Side-chain swaps in a minibinder against a Nostocales putative endonuclease domain

The binder covered an exposed strand edge and a neighboring helix of the target, a putative restriction endonuclease domain-containing protein from Nostocales. All complexes were modeled, so both the structures and the binding outcomes were predictions rather than measurements.

Target sequence: MNPPLGKHESRTGFLTIELAIECRRLNLPYFIPKQALVKPQTRQSAYCLDVLLINPTNLVNEALWEKTATVTQGDSVPLIIEVVSSNWRVDDYRKYIDTLRSKDTQIL

Starting binder, 81 residues: MRIVLDAAPDETREEFARRVLRDEDVEVVVIVEPLDDEFVNLFAYRNDRDGELVPVRVTVLPTLAPVVRRILEQLAEEERQ

Predicted structure:
Amino acid sequence: MNPPLGKHESRTGFLTIELAIECRRLNLPYFIPKQALVKPQTRQSAYCLDVLLINPTNLVNEALWEKTATVTQGDSVPLIIEVVSSNWRVDDYRKYIDTLRSKDTQIL
Amino acid sequence: MRIVLDAAPDETREEFARRVLRDEDVEVVVIVEPLDDEFVNLFAYRNDRDGELVPVRVTVLPTLAPVVRRILEQLAEEERQ
């Protein structure tokens, strides 16, 4: 069961504002995109998540960024937040983890 | 004061959070799990009035984990109203 849309948005909005404040306080270069995707290199699908921090200094290494606002490497995304439904499963967790492991997304 | 608690071997994060939240004095549980050598996961649960857990999952660099903990505690305070 998913949370009500308004409550989900309130949580996402609160987290976005607080993260932006902390990035400025800590002099971090990160930004929060309005719409961006995370795509594991080993998969066809890209995932839209609730809040991302993007490290702009690594976007030069992101071939999909200019055209589709998509990141594929953990170095590009220091933080991901998801407001999770009650049907949270291990498989869903694994999809996000694969994206964050930049060395796991390399050809072995 | 922060308390570090271990889950039972076959206990899910939700089951663990519900067990800890049975204590009326505990309003939010933040579970910290190492993911790999670059990231940790934080899972925050609080007990709302209807008894539902409200899970928030954060995957983050370890150096940002203390900041995220504070923000999750602030979220729990905001939602108490």
């Amino acid at each position: 069961m998913n949370p009500p849309l308004g409550k989900h948005e309130s949580r996402t909005g609160f987290l976005t504002i607080e993260l932006a404040i902390e990035c400025r306080r800590l002099n971090l270069p990160y930004f929060i995109p309005k719409q961006a995707l995370v795509k594991p290199q080993t998969r066809q699908s890209a995932y839209c998540l609730d809040v991302l921090l993007i490290n702009p200094t690594n976007l030069v290494n992101e071939a999909l960024w200019e055209k589709t606002a998509t990141v594929t490497q953990g170095d590009s995304v220091p933080l991901i937040i998801e407001v999770v439904s009650s049907n949270w499963r291990v498989d869903d967790y694994r999809k996000y983890i694969d994206t964050l492991r930049s060395k796991d997304t390399q050809i072995l | 004061m922060r308390i570090v608690l271990d889950a039972a071997p076959d206990e899910t994060r939700e089951e663990f959070a519900r067990r800890v939240l049975r204590d009326e004095d505990v309003e939010v549980v933040v579970i910290v799990e190492p993911l790999d050598d670059e990231f940790v996961n934080l899972f925050a649960y609080r007990n709302d009035r209807d008894g539902e857990l409200v899970p928030v999952r954060v995957t983050v660099l370890p150096t940002l984990a203390p900041v995220v903990r504070r923000i999750l505690e602030q979220l729990a305070e905001e939602e108490r109203q």

The binder's fourth strand paired with the target backbone from Pro78 to Val84, while its second helix lay against target residues from Arg11 to Glu22. Each candidate carried swaps in the binder and was compared with the parent, the best design up to that point.

With F43M/R57A in place, the binder plausibly bound the target less well. Binder Arg57 had formed a salt bridge with target Glu82 and rested against Trp88 and Tyr96. Alanine kept the backbone hydrogen bond to Glu82 and met Tyr93, but gave up those side-chain contacts. Binder Met43 leaned more on target Trp88 than phenylalanine had, while packing on Arg11 and Leu15 was lost elsewhere. The missing charge pair may have contributed, though neither swap was isolated.

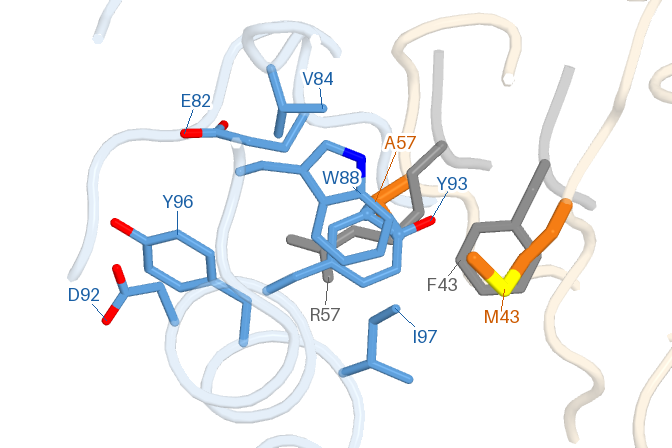
R57A and F43M near target Glu82, Trp88, Tyr93 and Tyr96, with old side chains gray, new ones orange and target residues blue. Throughout, dashed lines are the polar contacts of just the one model drawn; only those that persist from model to model count as bonds in the text.

Calculations indicated that L72D strongly disfavored complex formation. Leu72, in the binder's second helix, had only grazed target Leu15, yet the variant could not be placed reliably. A carboxylate in this nonpolar setting may have disturbed the interface or the binder's own fold.

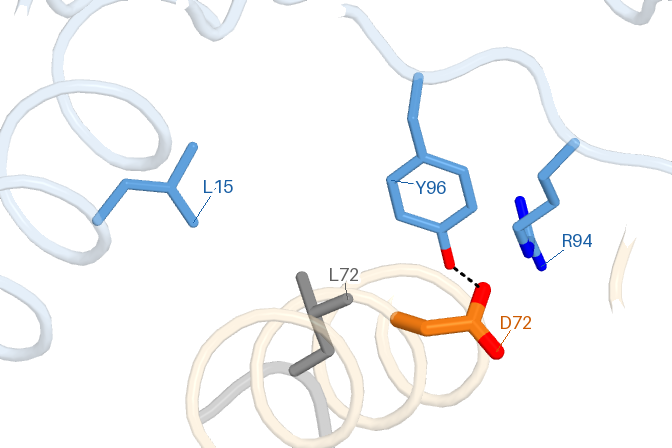
L72D near target Leu15, Arg94 and Tyr96.

D37E appeared inconsequential for predicted binding. Both acids sat in a binder loop without lasting contact with the target, and the parent was retained.

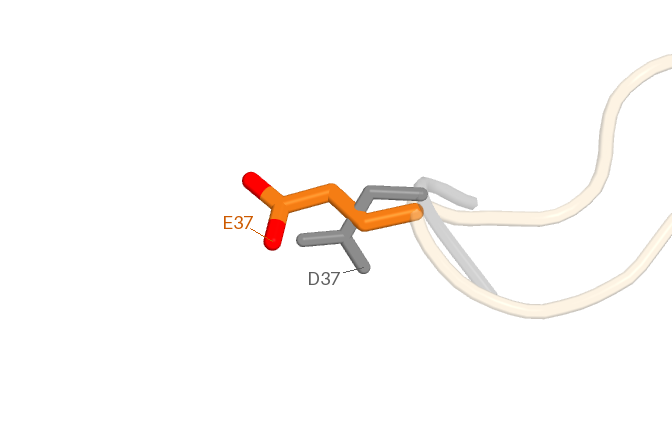
D37E, with the old binder laid onto the new pose and no target residue close enough to draw.

With I71M, the modeled association seemed to deteriorate. Binder Ile71 had packed against Glu18 and Leu19 of the target helix. Methionine exchanged Glu18 for Leu15, and binder Pro55 lost its packing on target Val84. A compact, branched side chain may have seated the helix better than a flexible one.

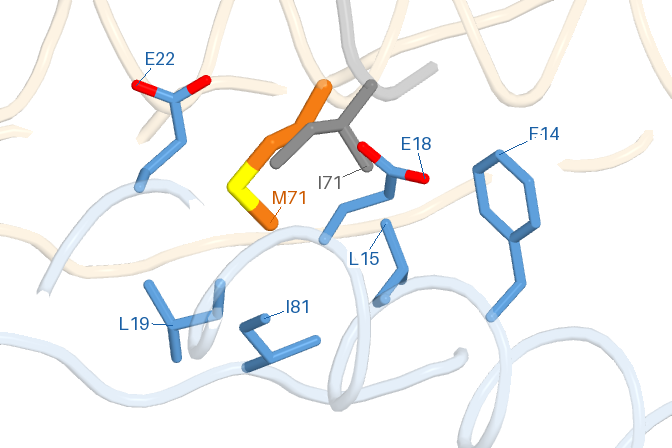
I71M among target Leu15, Glu18, Leu19 and Glu22.

Binding of the L35M/V58I variant was predicted to be weaker than the parent's. Binder strand position 58 still met target Leu79 and Ile81, while loop position 35 lost a faint contact with Tyr93. Binder Phe16 also reached target Ile97. These contacts did not readily explain the decline.

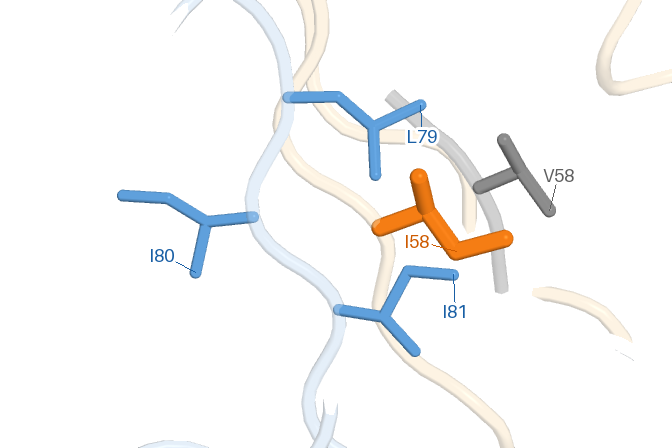
V58I beside target Leu79, Ile80 and Ile81.

For V56H/Q74V, the computed effect was strongly unfavorable, and no dependable complex emerged. Binder Val56 had brushed target Leu15, Ile81 and Glu82, and Gln74 had rested on Phe14. A bulkier, polar histidine may have fitted poorly, or valine may have weakened the helix.

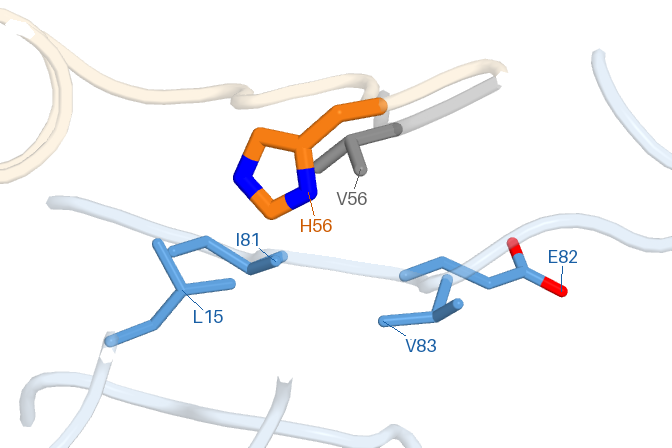
V56H laid onto the parent's pose near target Leu15, Ile81 and Glu82.

With T59F/L64I, the binder plausibly bound far less well, and its position was uncertain. Binder Thr59 had paired with the backbone of target Ile80, while Leu64 lay lightly against Leu28, Tyr30 and Pro78. A large ring may have crowded the paired strands, although L64I could also have contributed.

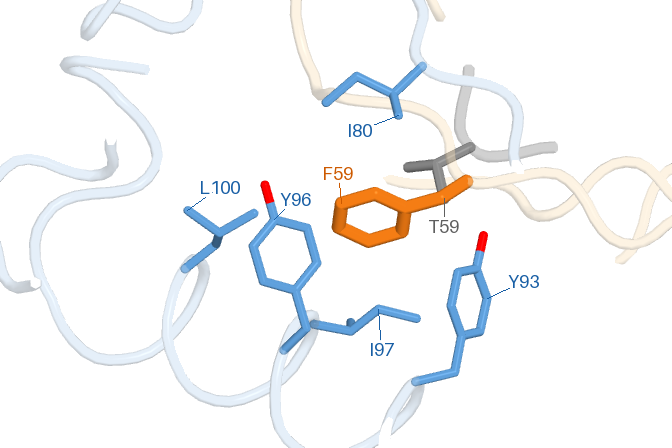
T59F near target Ile80, Tyr96, Ile97 and Leu100.

Calculations indicated that F43P/L75S greatly hindered complex formation, leaving the binding mode unresolved. Binder Leu75 had covered target Arg11, Phe14 and Leu15, a patch that serine was probably too small and polar to fill. Proline also removed a backbone hydrogen-bond donor from the binder's third strand, where Phe43 had just reached target Trp88.

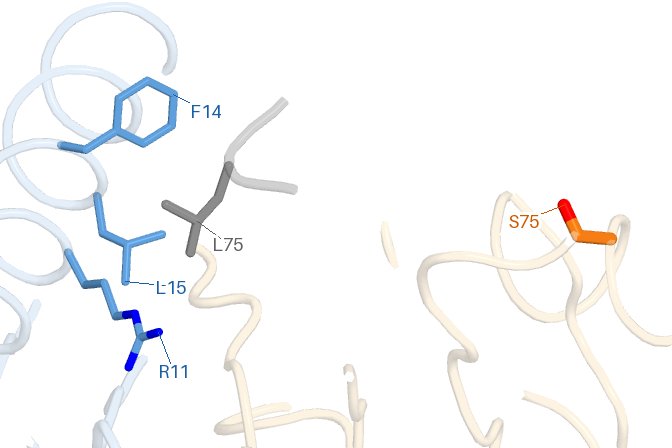
L75S laid onto the parent's pose beside target Arg11, Phe14 and Leu15.

L61I/L64K appeared highly detrimental to predicted binding and gave no trustworthy arrangement. Binder Leu61 had both packed on target Pro78 and hydrogen-bonded to its backbone. Isoleucine may have strained that loop, or Lys64 may have brought charge too near the nonpolar surface of target Leu28, Tyr30 and Pro78.

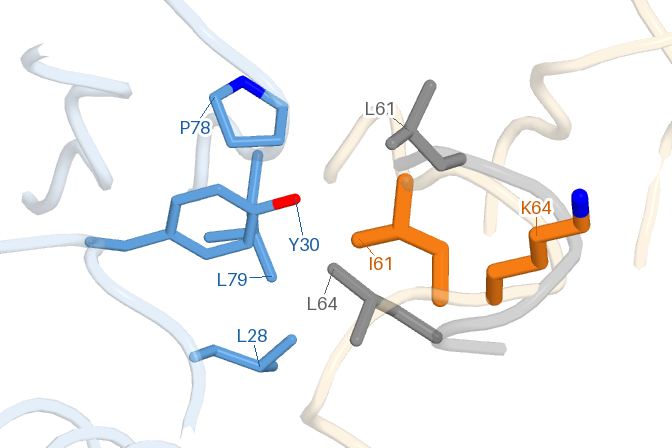
L64K and L61I laid onto the parent's pose near target Leu28, Tyr30 and Pro78.

With L35I/N41W, the modeled association seemed to deteriorate sharply, and the binder's placement was unreliable. Binder Leu35 had skimmed target Tyr93, and Asn41 had made no persistent contact. The old contacts offered little explanation, though tryptophan may have been too large for the site.

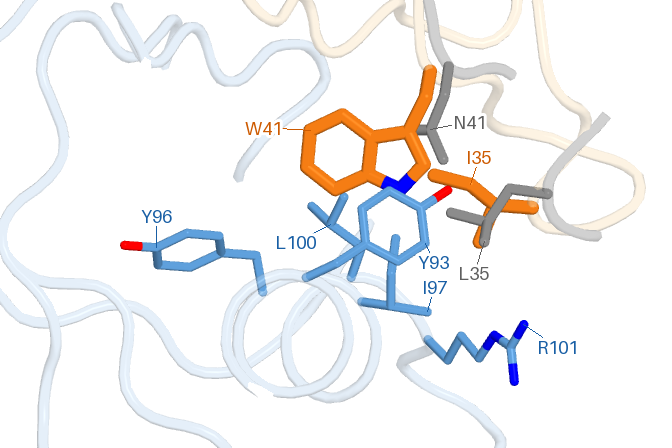
N41W and L35I laid onto the parent's pose near target Tyr93, Ile97 and Arg101.

Binding of the D6Q/Q74R variant was predicted to be stronger than the parent's. Binder Arg74 kept glutamine's contact with target Phe14 and added packing and a salt bridge with Glu18. Binder Arg70 and Ile71 also settled against target Glu22 and Leu15, respectively, while Pro55 left Trp88. Position 6 stayed clear of the target, making the new charge pair the likelier, though unproven, cause. This candidate became the parent.

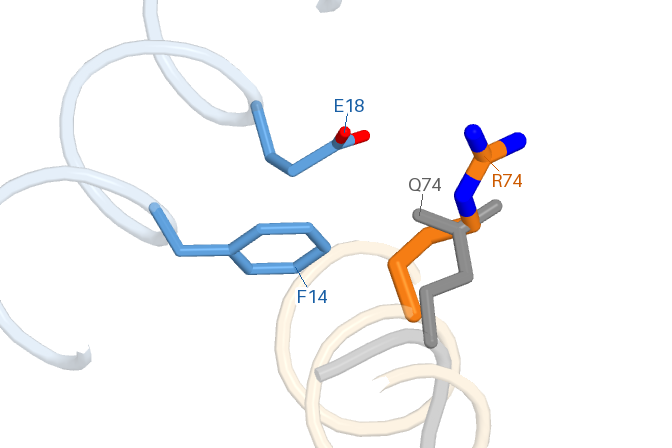
Q74R beside target Phe14 and Glu18.

For T59S, the computed effect was strongly unfavorable. The binder shifted, but its backbone hydrogen bond to target Ile80 survived, so the contacts did not account for so large a loss. Threonine's branched side chain may have helped hold the strand in shape.

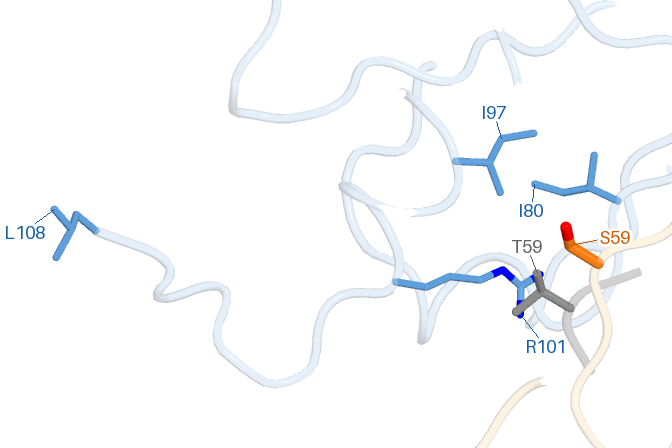
T59S near target Ile80, Ile97 and Arg101.

With I71G/E79P, the binder plausibly bound much less well and could not be positioned with confidence. The swaps removed binder Ile71 from target Leu15, Glu18 and Leu19, along with the salt bridge from binder Glu79 to target Arg11. Glycine and proline also tend to destabilize helices.

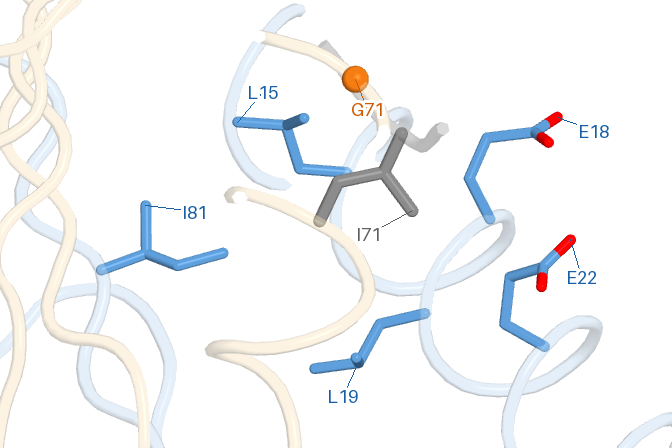
I71G laid onto the parent's pose near target Leu15, Glu18 and Leu19.

Calculations indicated that R70Y/E78Q disfavored complex formation. Binder Tyr70 still lay against target Glu22 but could not form arginine's salt bridge, while Gln78 preserved the contact with Phe14. The lost charge pair was a likely cost, despite added packing on target Leu79 and Arg11.

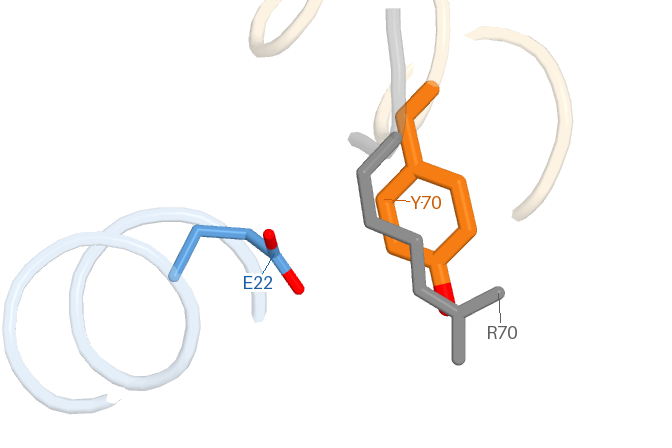
R70Y beside target Glu22.

L61F/E79D appeared detrimental to predicted binding. Binder Phe61 maintained leucine's contacts with target Pro78 and also reached Gly74. Binder Asp79, however, lost both the packing and the salt bridge with target Arg11, suggesting that the shorter acid lacked the necessary reach.

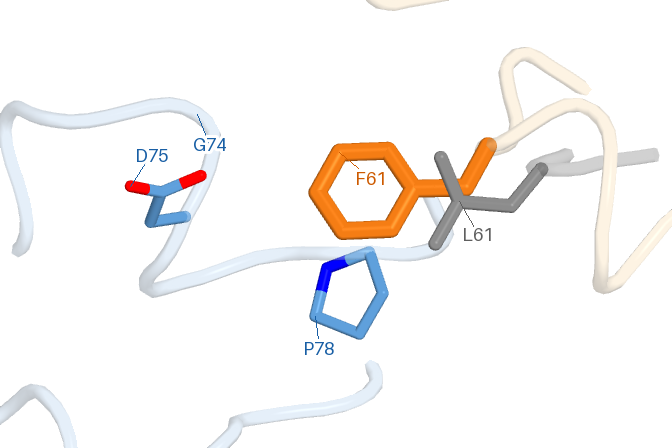
L61F near target Gly74, Asp75 and Pro78.

With V60G/I71N, the modeled association seemed to worsen greatly, and no credible complex was obtained. Binder Val60 had packed on target Leu79, and Ile71 on Leu15, Glu18 and Leu19. Removing one side chain and making the other polar probably stripped nonpolar contact from both strand and helix.

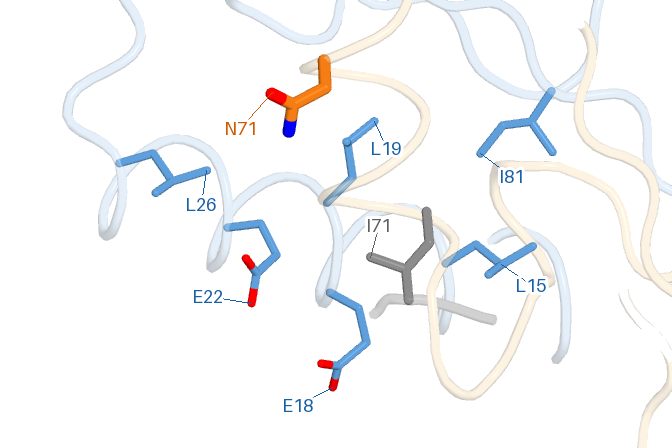
I71N laid onto the parent's pose near target Leu15, Glu18 and Leu19.

Binding of the E38L/R57K variant was predicted to exceed the parent's. Binder Glu38 had placed a negative charge near target Asp75, whereas leucine made a light, neutral contact. Binder Lys57 kept the backbone bond and salt bridge with target Glu82 and also packed against it. Relief of repulsion, a closer fit or both may have helped, and the two swaps were carried forward.

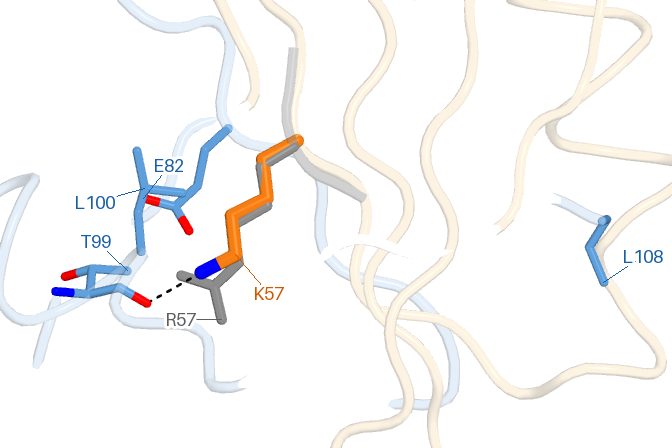
R57K near target Glu82, Thr99 and Leu100.

For F39Y, the computed effect was neutral. Binder Phe39 had packed on target Gly74, Val77 and Pro78. Tyrosine hydrogen-bonded to the backbone of Gly74 and Val77 but packed only on Gly74, an apparently even exchange that was not kept.

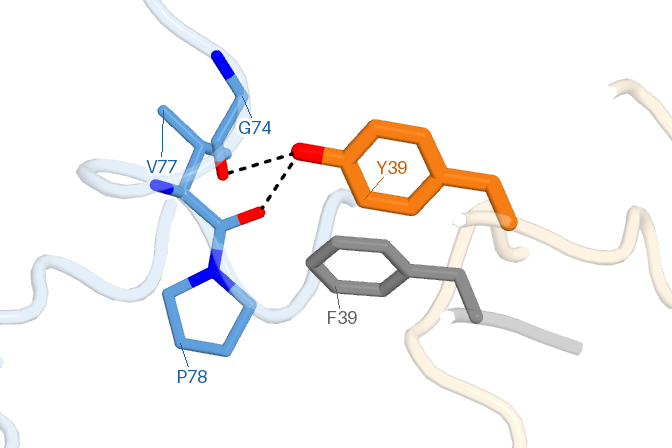
F39Y beside target Gly74, Val77 and Pro78.

With P55E, the binder plausibly bound the target better, and this candidate became the parent. Binder Glu55 retained the backbone hydrogen bond and packing with target Val84, while Leu75 gained packing on Arg11. The glutamate formed no salt bridge, so the benefit may have come from releasing proline's constraint on the strand.

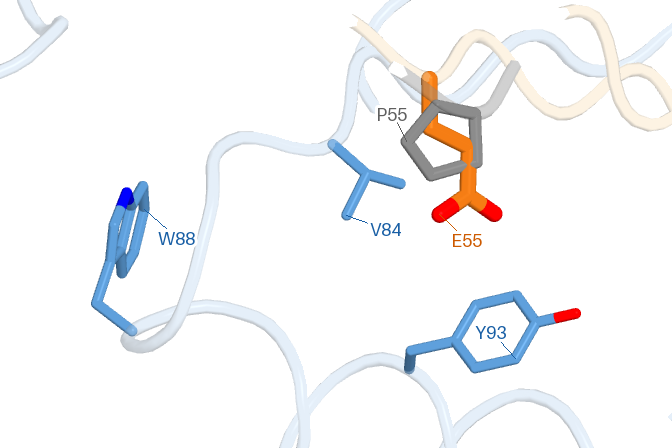
P55E near target Val84, Trp88 and Tyr93.

The best design carried D6Q/E38L/P55E/R57K/Q74R. It was predicted to bind far better than the starting binder, with a confidently modeled interface.

Final binder: MRIVLQAAPDETREEFARRVLRDEDVEVVVIVEPLDDLFVNLFAYRNDRDGELVEVKVTVLPTLAPVVRRILERLAEEERQ

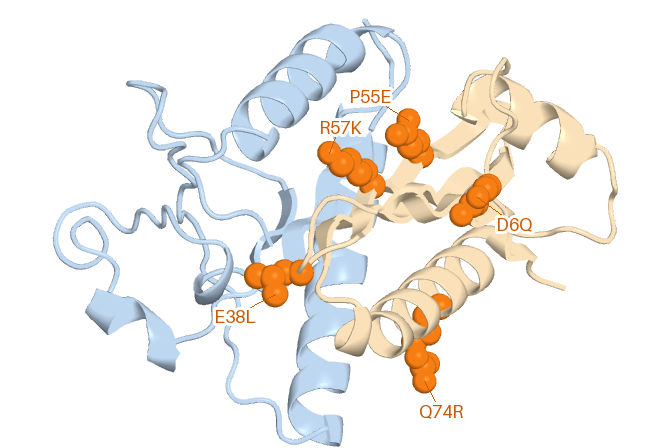
The final complex, with the target pale blue, the binder pale orange and side chains that differ from the start as orange spheres.

The predictions favored a binder strand paired with the target backbone, with binder positions 55, 57, 59 and 61 meeting target Val84, Glu82, Ile80 and Pro78. Glutamate was preferred to proline at 55, and threonine to serine at 59. A long basic residue suited 57, although its salt bridge was absent from the final model. Binder Val58 and Val60 covered target Leu79 and Ile81, while Leu61, Leu64 and an aromatic ring at 39 surrounded Pro78.

Along the binder helix, the predictions favored a nonpolar center of Ile71, Leu72 and Leu75 near target Phe14, Leu15 and Leu19, bordered by complementary charges. Binder Arg70 and Arg74 paired with target Glu22 and Glu18, and the long acid Glu79 reached Arg11. In the final model, binder Asp48 and Asp50 also engaged target Lys7, with Asp48 bridging to Arg11 as well. The changes to avoid, though often tested only in pairs, were small or polar residues in the nonpolar center, new glycines or prolines in strands and helices, loss of the bordering salt bridges, and probably an acid facing target Asp75.